Engineer: This site on a GH25 family lysozyme from Lactobacillales mixes greasy side chains, acidic groups and strand backbone, so a binder must cover nonpolar surface while satisfying the polar groups it buries.

The target is: GASSNKQANTDTILYGMRRIKQAGYTPMYYSYKPFTLQYVYYQQILAEFPDSLWMAAYPNYNVTPYPNYNVFPSMDGVAIYQFTSTYVAGGLDGNIDLTGITDNGYNGSIKDDDGKVTVKPDTETPAIDQGQQANDTPKNDIKAGFKVKVNFSASTWSTGQVIPQWVKGNSYTVKEVSGTKVLLDGIMSWINRKDVE

The starting nanobody, numbered sequentially rather than by an antibody scheme, is: QVQLQESGGGLVQPGGSLRLSCAASGDTDKVFIMGWYRQAPGHQRELVAVKLNEGVAIYTESVKGRFTISRDNARKMVYLQMNSLKPEDTAVYYCNAKVLIPFPGFGLIEKYWGQGTQVTVSS

This is the structural model for those sequences.
């Protein structure tokens, strides 16, 4: 079934990451949010390799020299955000390190006041602050007529009713915006802005 | 594989200037970030300056305003201009490169170091 495929996928990823670590490198899980939520138990990856997610999410395919945090793939453990494949004309991946994982890998991990284990940077950077802020900030510039994708991490409509699985990962036109809520055309259901991208 | 070669170190009097250079060769297309670290005798290696991919430079506090990092991507070079040098700047300076390599479902991070160049600030 779907869950056994998801576990097999996760086991394969962990095996590969362990082999990369044994070879003396810092392993990462490289993917994008909708695929990860559908096919991988990523919390199992984070339990062994904290802050190991290297996640891609692009606003479009135009030249993008800076991260657009309005499309940030909010998830626990995102350490590297690949914000574009078109950093320059003709193509080039654009990445930003949001935790300092490129400094020390998993060595010297820090335990915060809540007991959460995170990686240790060599220095504080604006990118680390921007990553934290992006996870805490509702998506900006969502207006009627825009297309948004429902995050796989979304659990309930604004009314508290459960969002069906077939809705998640699909894109919908925004019919109306009201404060922190977004009305999806076609479905005609209100969703919190944090649950779309 | 990335190889890093530093140059430009030497002996200088307090208040003097030096320009360190680092040439990267090999598989340099995946180089993400380059920077400079230093290690004085009896101390751990510490960050001096790093040039981030968004064009921002970060400096350790003790060199801020005196040191400038720059990068020439066409020549695969990174530089450290060191002005107003002080005896406490005496150290071996190391060039560092961080490389990101994606694979389907995976990725890895590699770090590369040069052999170091000695900077000595003494009257």
């Amino acid at each position: 079934g779907a869950s056994s495929n998801k576990q097999a996928n996760t086991d394969t990823i962990l095996y590969g990451m362990r082999r990369i670590k044994q070879a003396g490198y810092t392993p990462m899980y490289y993917s994008y949010k909708p695929f990860t939520l559908q096919y991988v138990y990523y919390q199992q990856i984070l339990a062994e390799f904290p802050d190991s997610l290297w996640m891609a999410a692009y606003p479009n395919y135009n030249v993008t020299p800076y991260p657009n945090y309005n499309v940030f793939p909010s998830m626990d453990g995102v350490a590297i955000y690949q914000f574009t494949s078109t950093y320059v004309a003709g193509g080039l991946d654009g990445n930003i390190d949001l935790t300092g994982i490129t400094d020390n890998g998993y060595n010297g991990s820090i335990k915060d006041d809540d007991g959460k284990v995170t990686v240790k940077p060599d220095t504080e950077t604006p990118a680390i602050d921007q990553g934290q802020q992006a996870n805490d900030t509702p998506k900006n510039d969502i207006k009627a007529g825009f297309k948004v994708k429902v995050n796989f991490s979304a659990s309930t409509w604004s009314t508290g009713q459960v969002i069906p699985q077939w809705v998640k990962g699909n894109s919908y036109t925004v019919k109306e915006v009201s404060g922190t809520k977004v009305l999806l055309d076609g479905i005609m259901s209100w969703i919190n802005r944090k649950d779309v991208e | 594989q990335v190889q890093l070669q530093e140059s430009g170190g030497g002996l200088v009097q307090p208040g003097g200037s030096l320009r360190l250079s680092c040439a990267a060769s090999g598989d340099t297309d995946k180089v993400f970030i380059m920077g400079w670290y230093r290690q004085a005798p009896g101390h751990q290696r510490e960050l001096v300056a790093v040039k981030l991919n968004e064009g921002v430079a970060i400096y350790t506090e003790s060199v801020k305003g005196r040191f400038t990092i720059s990068r020439d991507n066409a020549r695969k070079m990174v530089y450290l201009q060191m002005n107003s040098l002080k005896p406490e700047d005496t150290a071996v300076y190391y060039c560092n490169a961080k490389v990101l390599i994606p694979f389907p479902g995976f990725g890895l991070i590699e770090k590369y170091w040069g052999q170091g160049t000695q900077v000595t600030v003494s009257s």

Analyst: Every structure and outcome here is a computed prediction, with no laboratory measurement behind it. Substitutions are in the binder, and each round is compared with the baseline, the best design so far.

Engineer: Is the variant with L100Y and I109L, both in CDR3, predicted to bind more strongly?

Analyst: No, it is predicted to bind far more weakly. L100 sits against target W54, I80 and N95, while I109 touches target T26, M28, I101 and T102. The variant has no reliable pose, so crowding by tyrosine is only a guess.

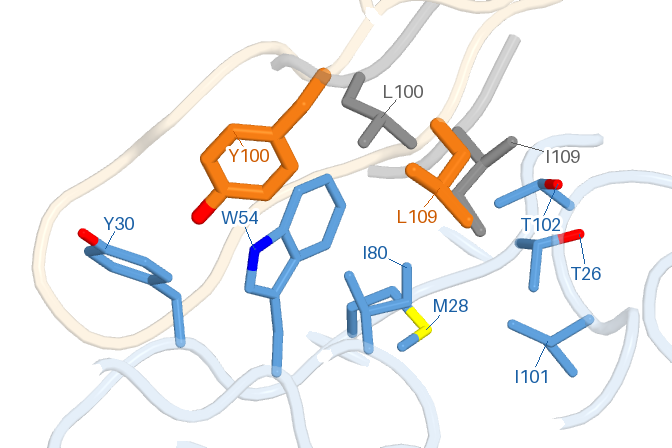
L100Y and I109L, old side chains gray and new ones orange, with target residues including M28 and W54 in blue. Only one of the repeated predictions is pictured each time, with dashes for its possible hydrogen bonds; the text goes by what most predictions agree on, which may be fewer bonds.

Engineer: Suppose K98N and L100N were present. Would this be a poorer binder?

Analyst: Yes, a far poorer one in the prediction, with no dependable placement. Asparagine cannot reproduce the salt bridge from CDR3's K98 to target D103, or the nonpolar surface of L100. Either loss could matter.

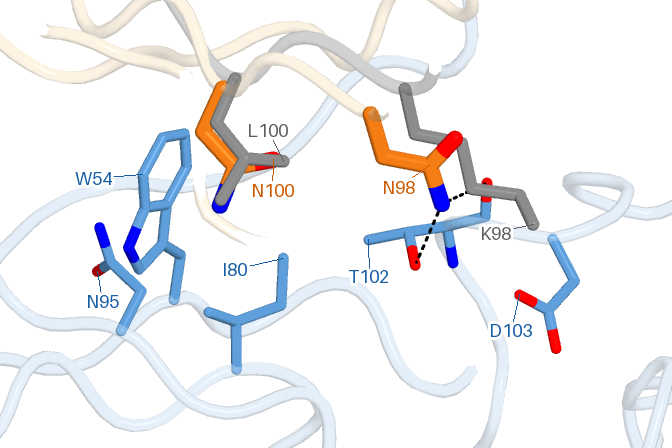
K98N and L100N with target W54, I80 and D103.

Engineer: Do F32L, N53M and F106I, one in each CDR, improve binding, or are they a liability?

Analyst: They improve predicted binding and enter the baseline. M53 keeps a backbone hydrogen bond to target Y87, trading the bond to target N95 for packing against Y87 and G94. L32 retains only target N95, and I106 only target G16 and I20. Binder G105 gains a backbone bond with target Y30. No single substitution can take the credit.

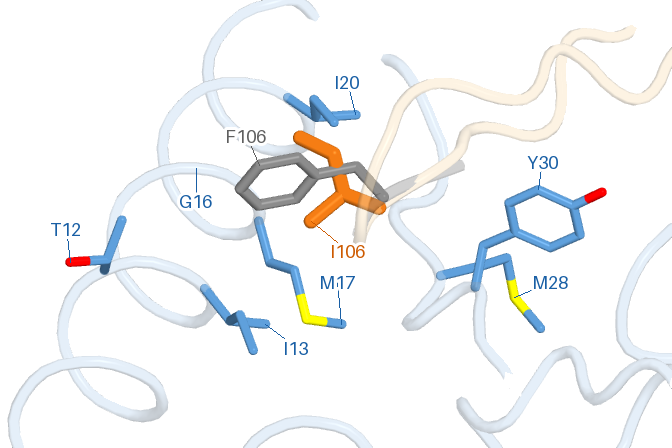
F106I with target I13, G16, M17 and I20.

Engineer: Is the I106Q variant predicted to bind more strongly?

Analyst: No, it appears comparable, so I106 stays. Glutamine meets the same target helix residues, G16 and I20, although binder G105 loses its bond to target Y30. Position 106 apparently tolerates polarity.

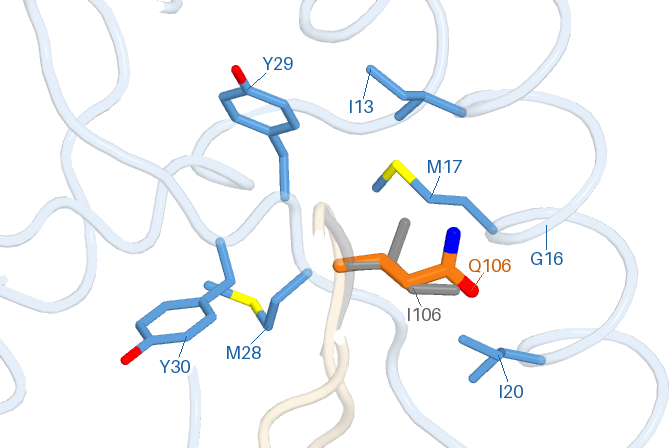
I106Q with target G16, I20 and Y30.

Engineer: Suppose CDR3 carried L100K and G107S. Would binding suffer?

Analyst: Yes, predicted binding falls sharply, and no trustworthy pose emerges. Lysine brings charge to leucine's largely nonpolar patch. G107 shares a backbone hydrogen bond with target M28, which a side chain might disturb.

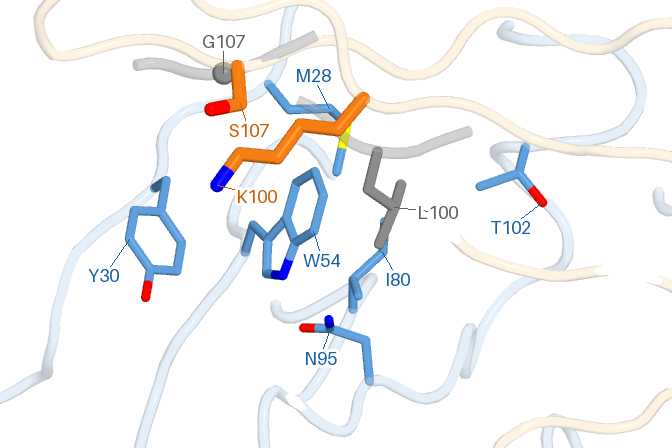
L100K and G107S with target M28, W54 and I80.

Engineer: Does L108H help, or is it a liability?

Analyst: It improves modelled binding and is carried forward. This CDR3 histidine lies against target I20 and Y25, just as leucine does. Its ring may suit the tyrosine better, but the unchanged partners leave the gain unexplained.

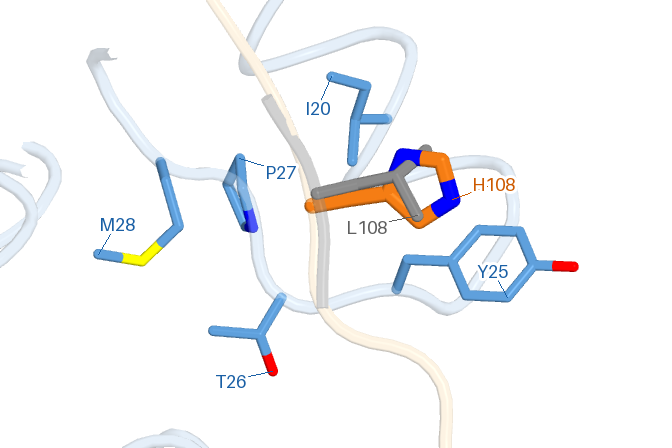
L108H with target I20 and Y25.

Engineer: Are L52A, G107T and K111Y expected to strengthen binding?

Analyst: No, they are expected to weaken it greatly. In the baseline, CDR2's L52 touches target T125, while G107 and K111 bond to the backbones of target M28 and D103 respectively. Any of these could be disrupted, but the variant cannot be placed with confidence.

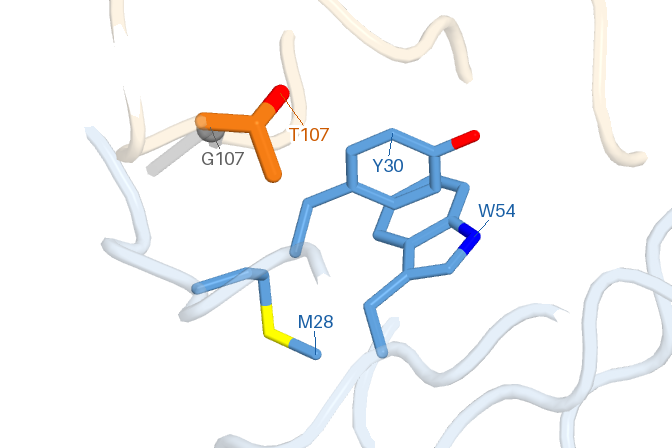
G107T with target M28, Y30 and W54.

Engineer: Suppose CDR1 had I33P. Would the binder be poorer?

Analyst: Yes, much poorer, as computed. I33 only grazes target T102, and proline makes no lasting contact. Elsewhere, binder D29, L32 and M53 lose target L92, N95 and G94 respectively, while other contacts appear. Proline restricts the backbone and removes its amide hydrogen, so the damage may be indirect.

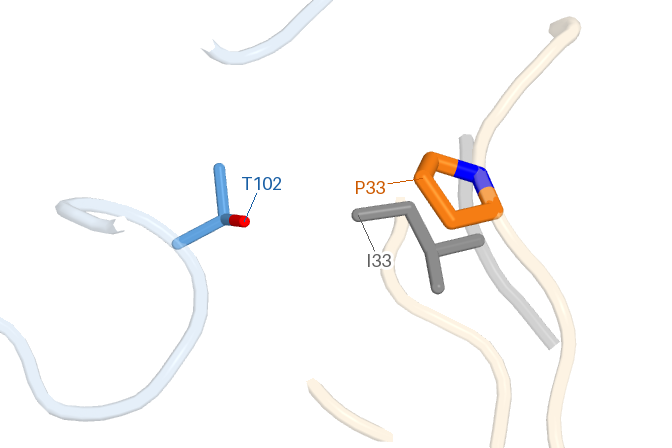
I33P with target T102.

Engineer: Are P102L and H108Y an improvement or a liability?

Analyst: A large predicted liability. CDR3's P102 rests against target Y30 and W54, whereas leucine keeps only Y30. Y108 retains histidine's partners, but binder M53 changes neighbors and loses its bond to target Y87. Losing proline's rigidity might shift the interface, though this round doesn't isolate it.

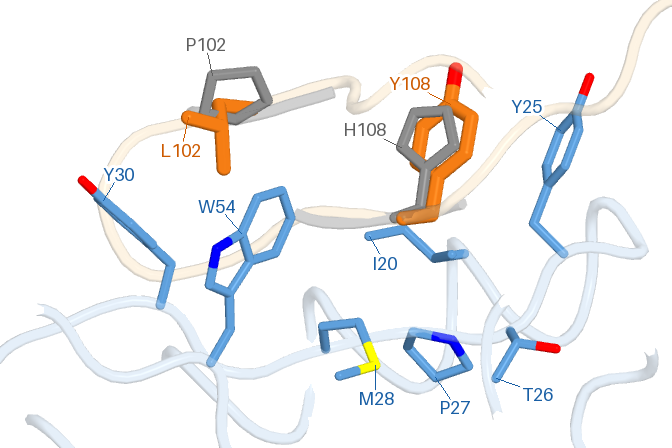
P102L and H108Y with target Y25, Y30 and W54.

Engineer: Is the variant with V56N, I106V and I109V predicted to bind more strongly?

Analyst: No, it appears comparable, and the baseline stands. In CDR2, N56 only brushes target P126, which valine rests against. V106 exchanges target G16 for M17. V109 keeps only target T102, losing the backbone bond to T26. New contacts from binder E54 and I58 to target P67 and P126 may compensate.

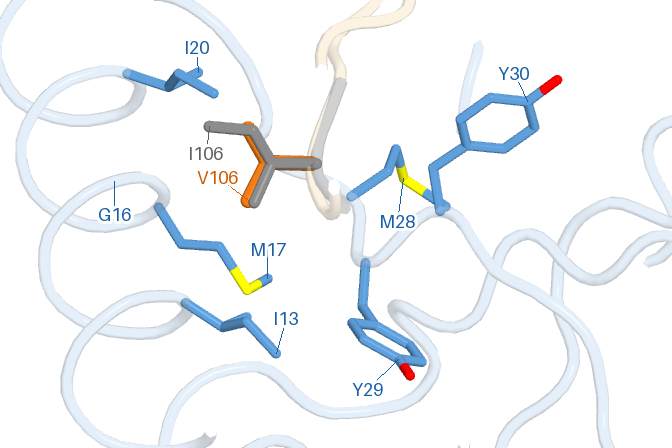
I106V with target I13, M17 and I20.

Engineer: Suppose L100K came with G105L. Would binding weaken?

Analyst: Yes, greatly, according to the prediction. K100 keeps target W54 and hydrogen-bonds to Y30, but gives up I80 and N95. L105 preserves the backbone bond to target Y30 and adds I13 and F35. Binder M53 also loses its bond to target Y87. The new contacts seemingly cannot offset the losses.

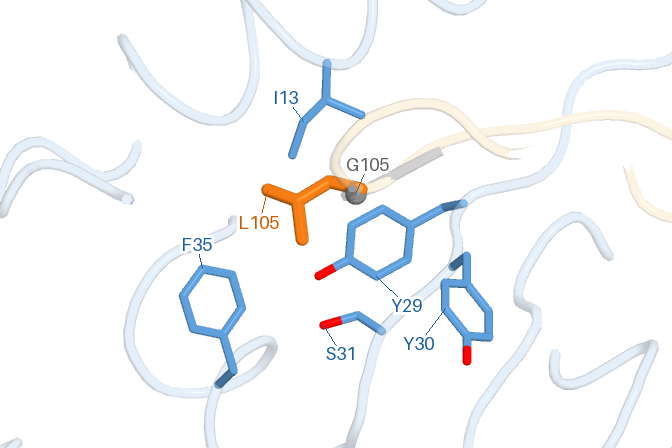
G105L with target I13, Y30 and F35.

Engineer: Do F103I and I109Y in CDR3 help or hurt?

Analyst: They hurt predicted binding badly. Position 103 goes from skimming target Y30 to skimming target I20. Y109 hydrogen-bonds to target T26, I101 and G105, but loses the backbone pairing with T26 and contact with M28. Binder M53 again loses its bond to target Y87. The bulky ring may displace the binder, though F103I could contribute.

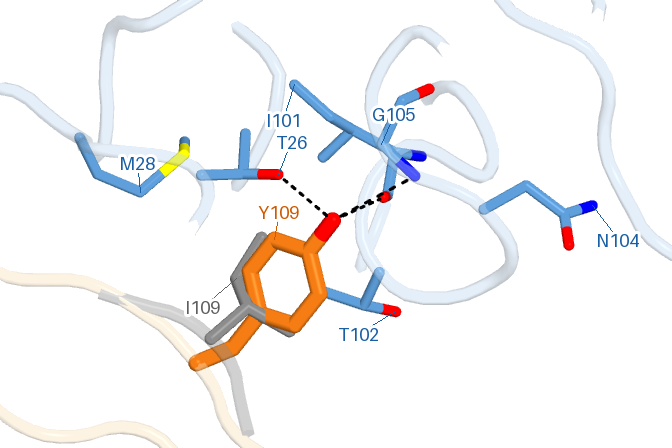
I109Y with target T26, I101 and G105.

Engineer: Are I106T and I109T predicted to give stronger binding?

Analyst: Yes, the variant appears to bind more strongly and becomes the baseline. T106 touches target M17 instead of I13, G16 and I20. T109 keeps the backbone bond to target T26 and still meets M28 and T102, while binder I58 gains target T125. Threonine branches like isoleucine but is smaller and more polar, which may suit either position.

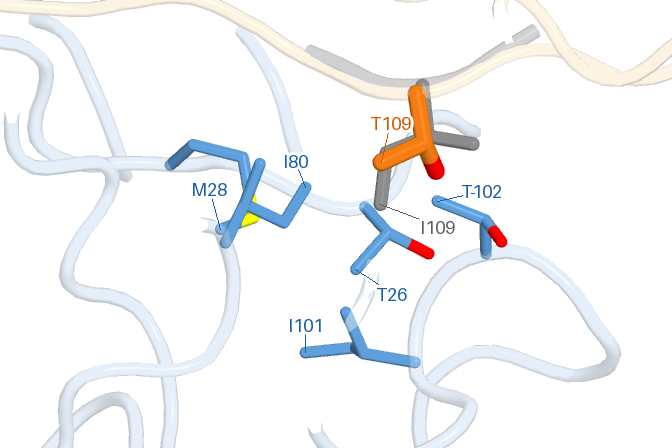
I109T with target T26, M28 and T102.

Engineer: Suppose M53G and T109V were present. Would this be a poorer binder?

Analyst: Yes, a far poorer one, as modelled. M53 bonds to target Y87 and lies against Y87, G94 and N95, whereas glycine scarcely reaches Y87. V109 loses target M28 and the T26 bond. Valine appears there in an earlier neutral round, so I suspect M53G, without proof.

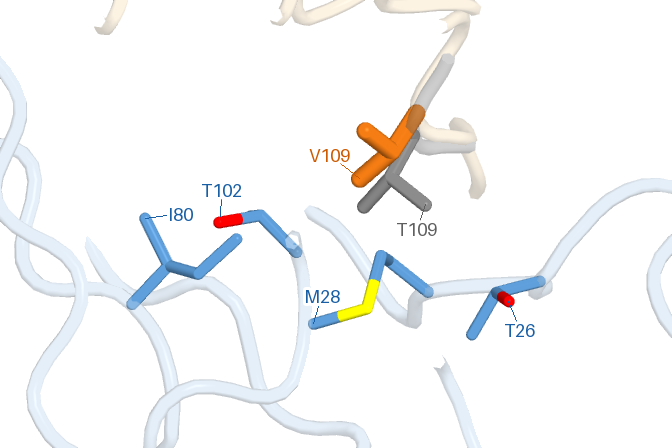
T109V with target T26, M28 and T102.

Engineer: Do G105Y and G107E improve binding, or are they a liability?

Analyst: They are a severe predicted liability, leaving no credible pose. These glycines pair with the backbone of target Y30 and M28, and large side chains might obstruct that approach or alter the loop's shape.

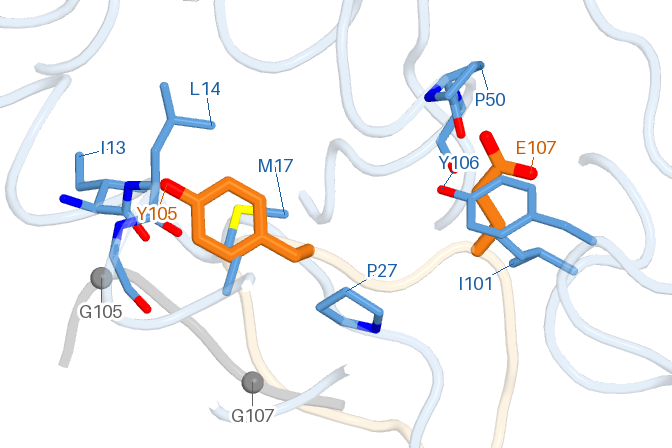
G105Y and G107E laid onto the earlier design's pose, with target residues including I13, M17 and P27.

Engineer: Which design comes out best overall?

Analyst: The one carrying F32L, N53M, F106T, L108H and I109T. Its predicted binding is far better than the starting design's, and its interface is modelled with confidence.

Its sequence is: QVQLQESGGGLVQPGGSLRLSCAASGDTDKVLIMGWYRQAPGHQRELVAVKLMEGVAIYTESVKGRFTISRDNARKMVYLQMNSLKPEDTAVYYCNAKVLIPFPGTGHTEKYWGQGTQVTVSS

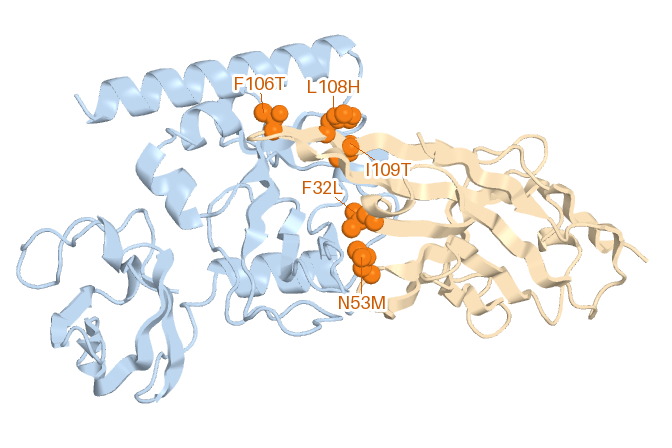
The final complex, target pale blue and binder pale orange, with side chains that differ from the start as orange spheres.

Engineer: What does this target want from a binder?

Analyst: The predictions favor a CDR3 whose backbone at G105, G107 and T109 pairs with target Y30, M28 and T26. Around it, they favor nonpolar L100 and P102 against target W54, histidine at 108 beside target I20 and Y25, and K98 opposite target D103. In CDR2, they favor methionine at 53 against target Y87. Position 106 accepts varied side chains, and threonines at 106 and 109 do well together.

They disfavor proline at 33 and every tested combination that replaces L100, P102, G105 or G107, strips the side chain from 53, or puts tyrosine at 109. Apart from proline at 33, those warnings come from grouped substitutions, so each position's share remains uncertain.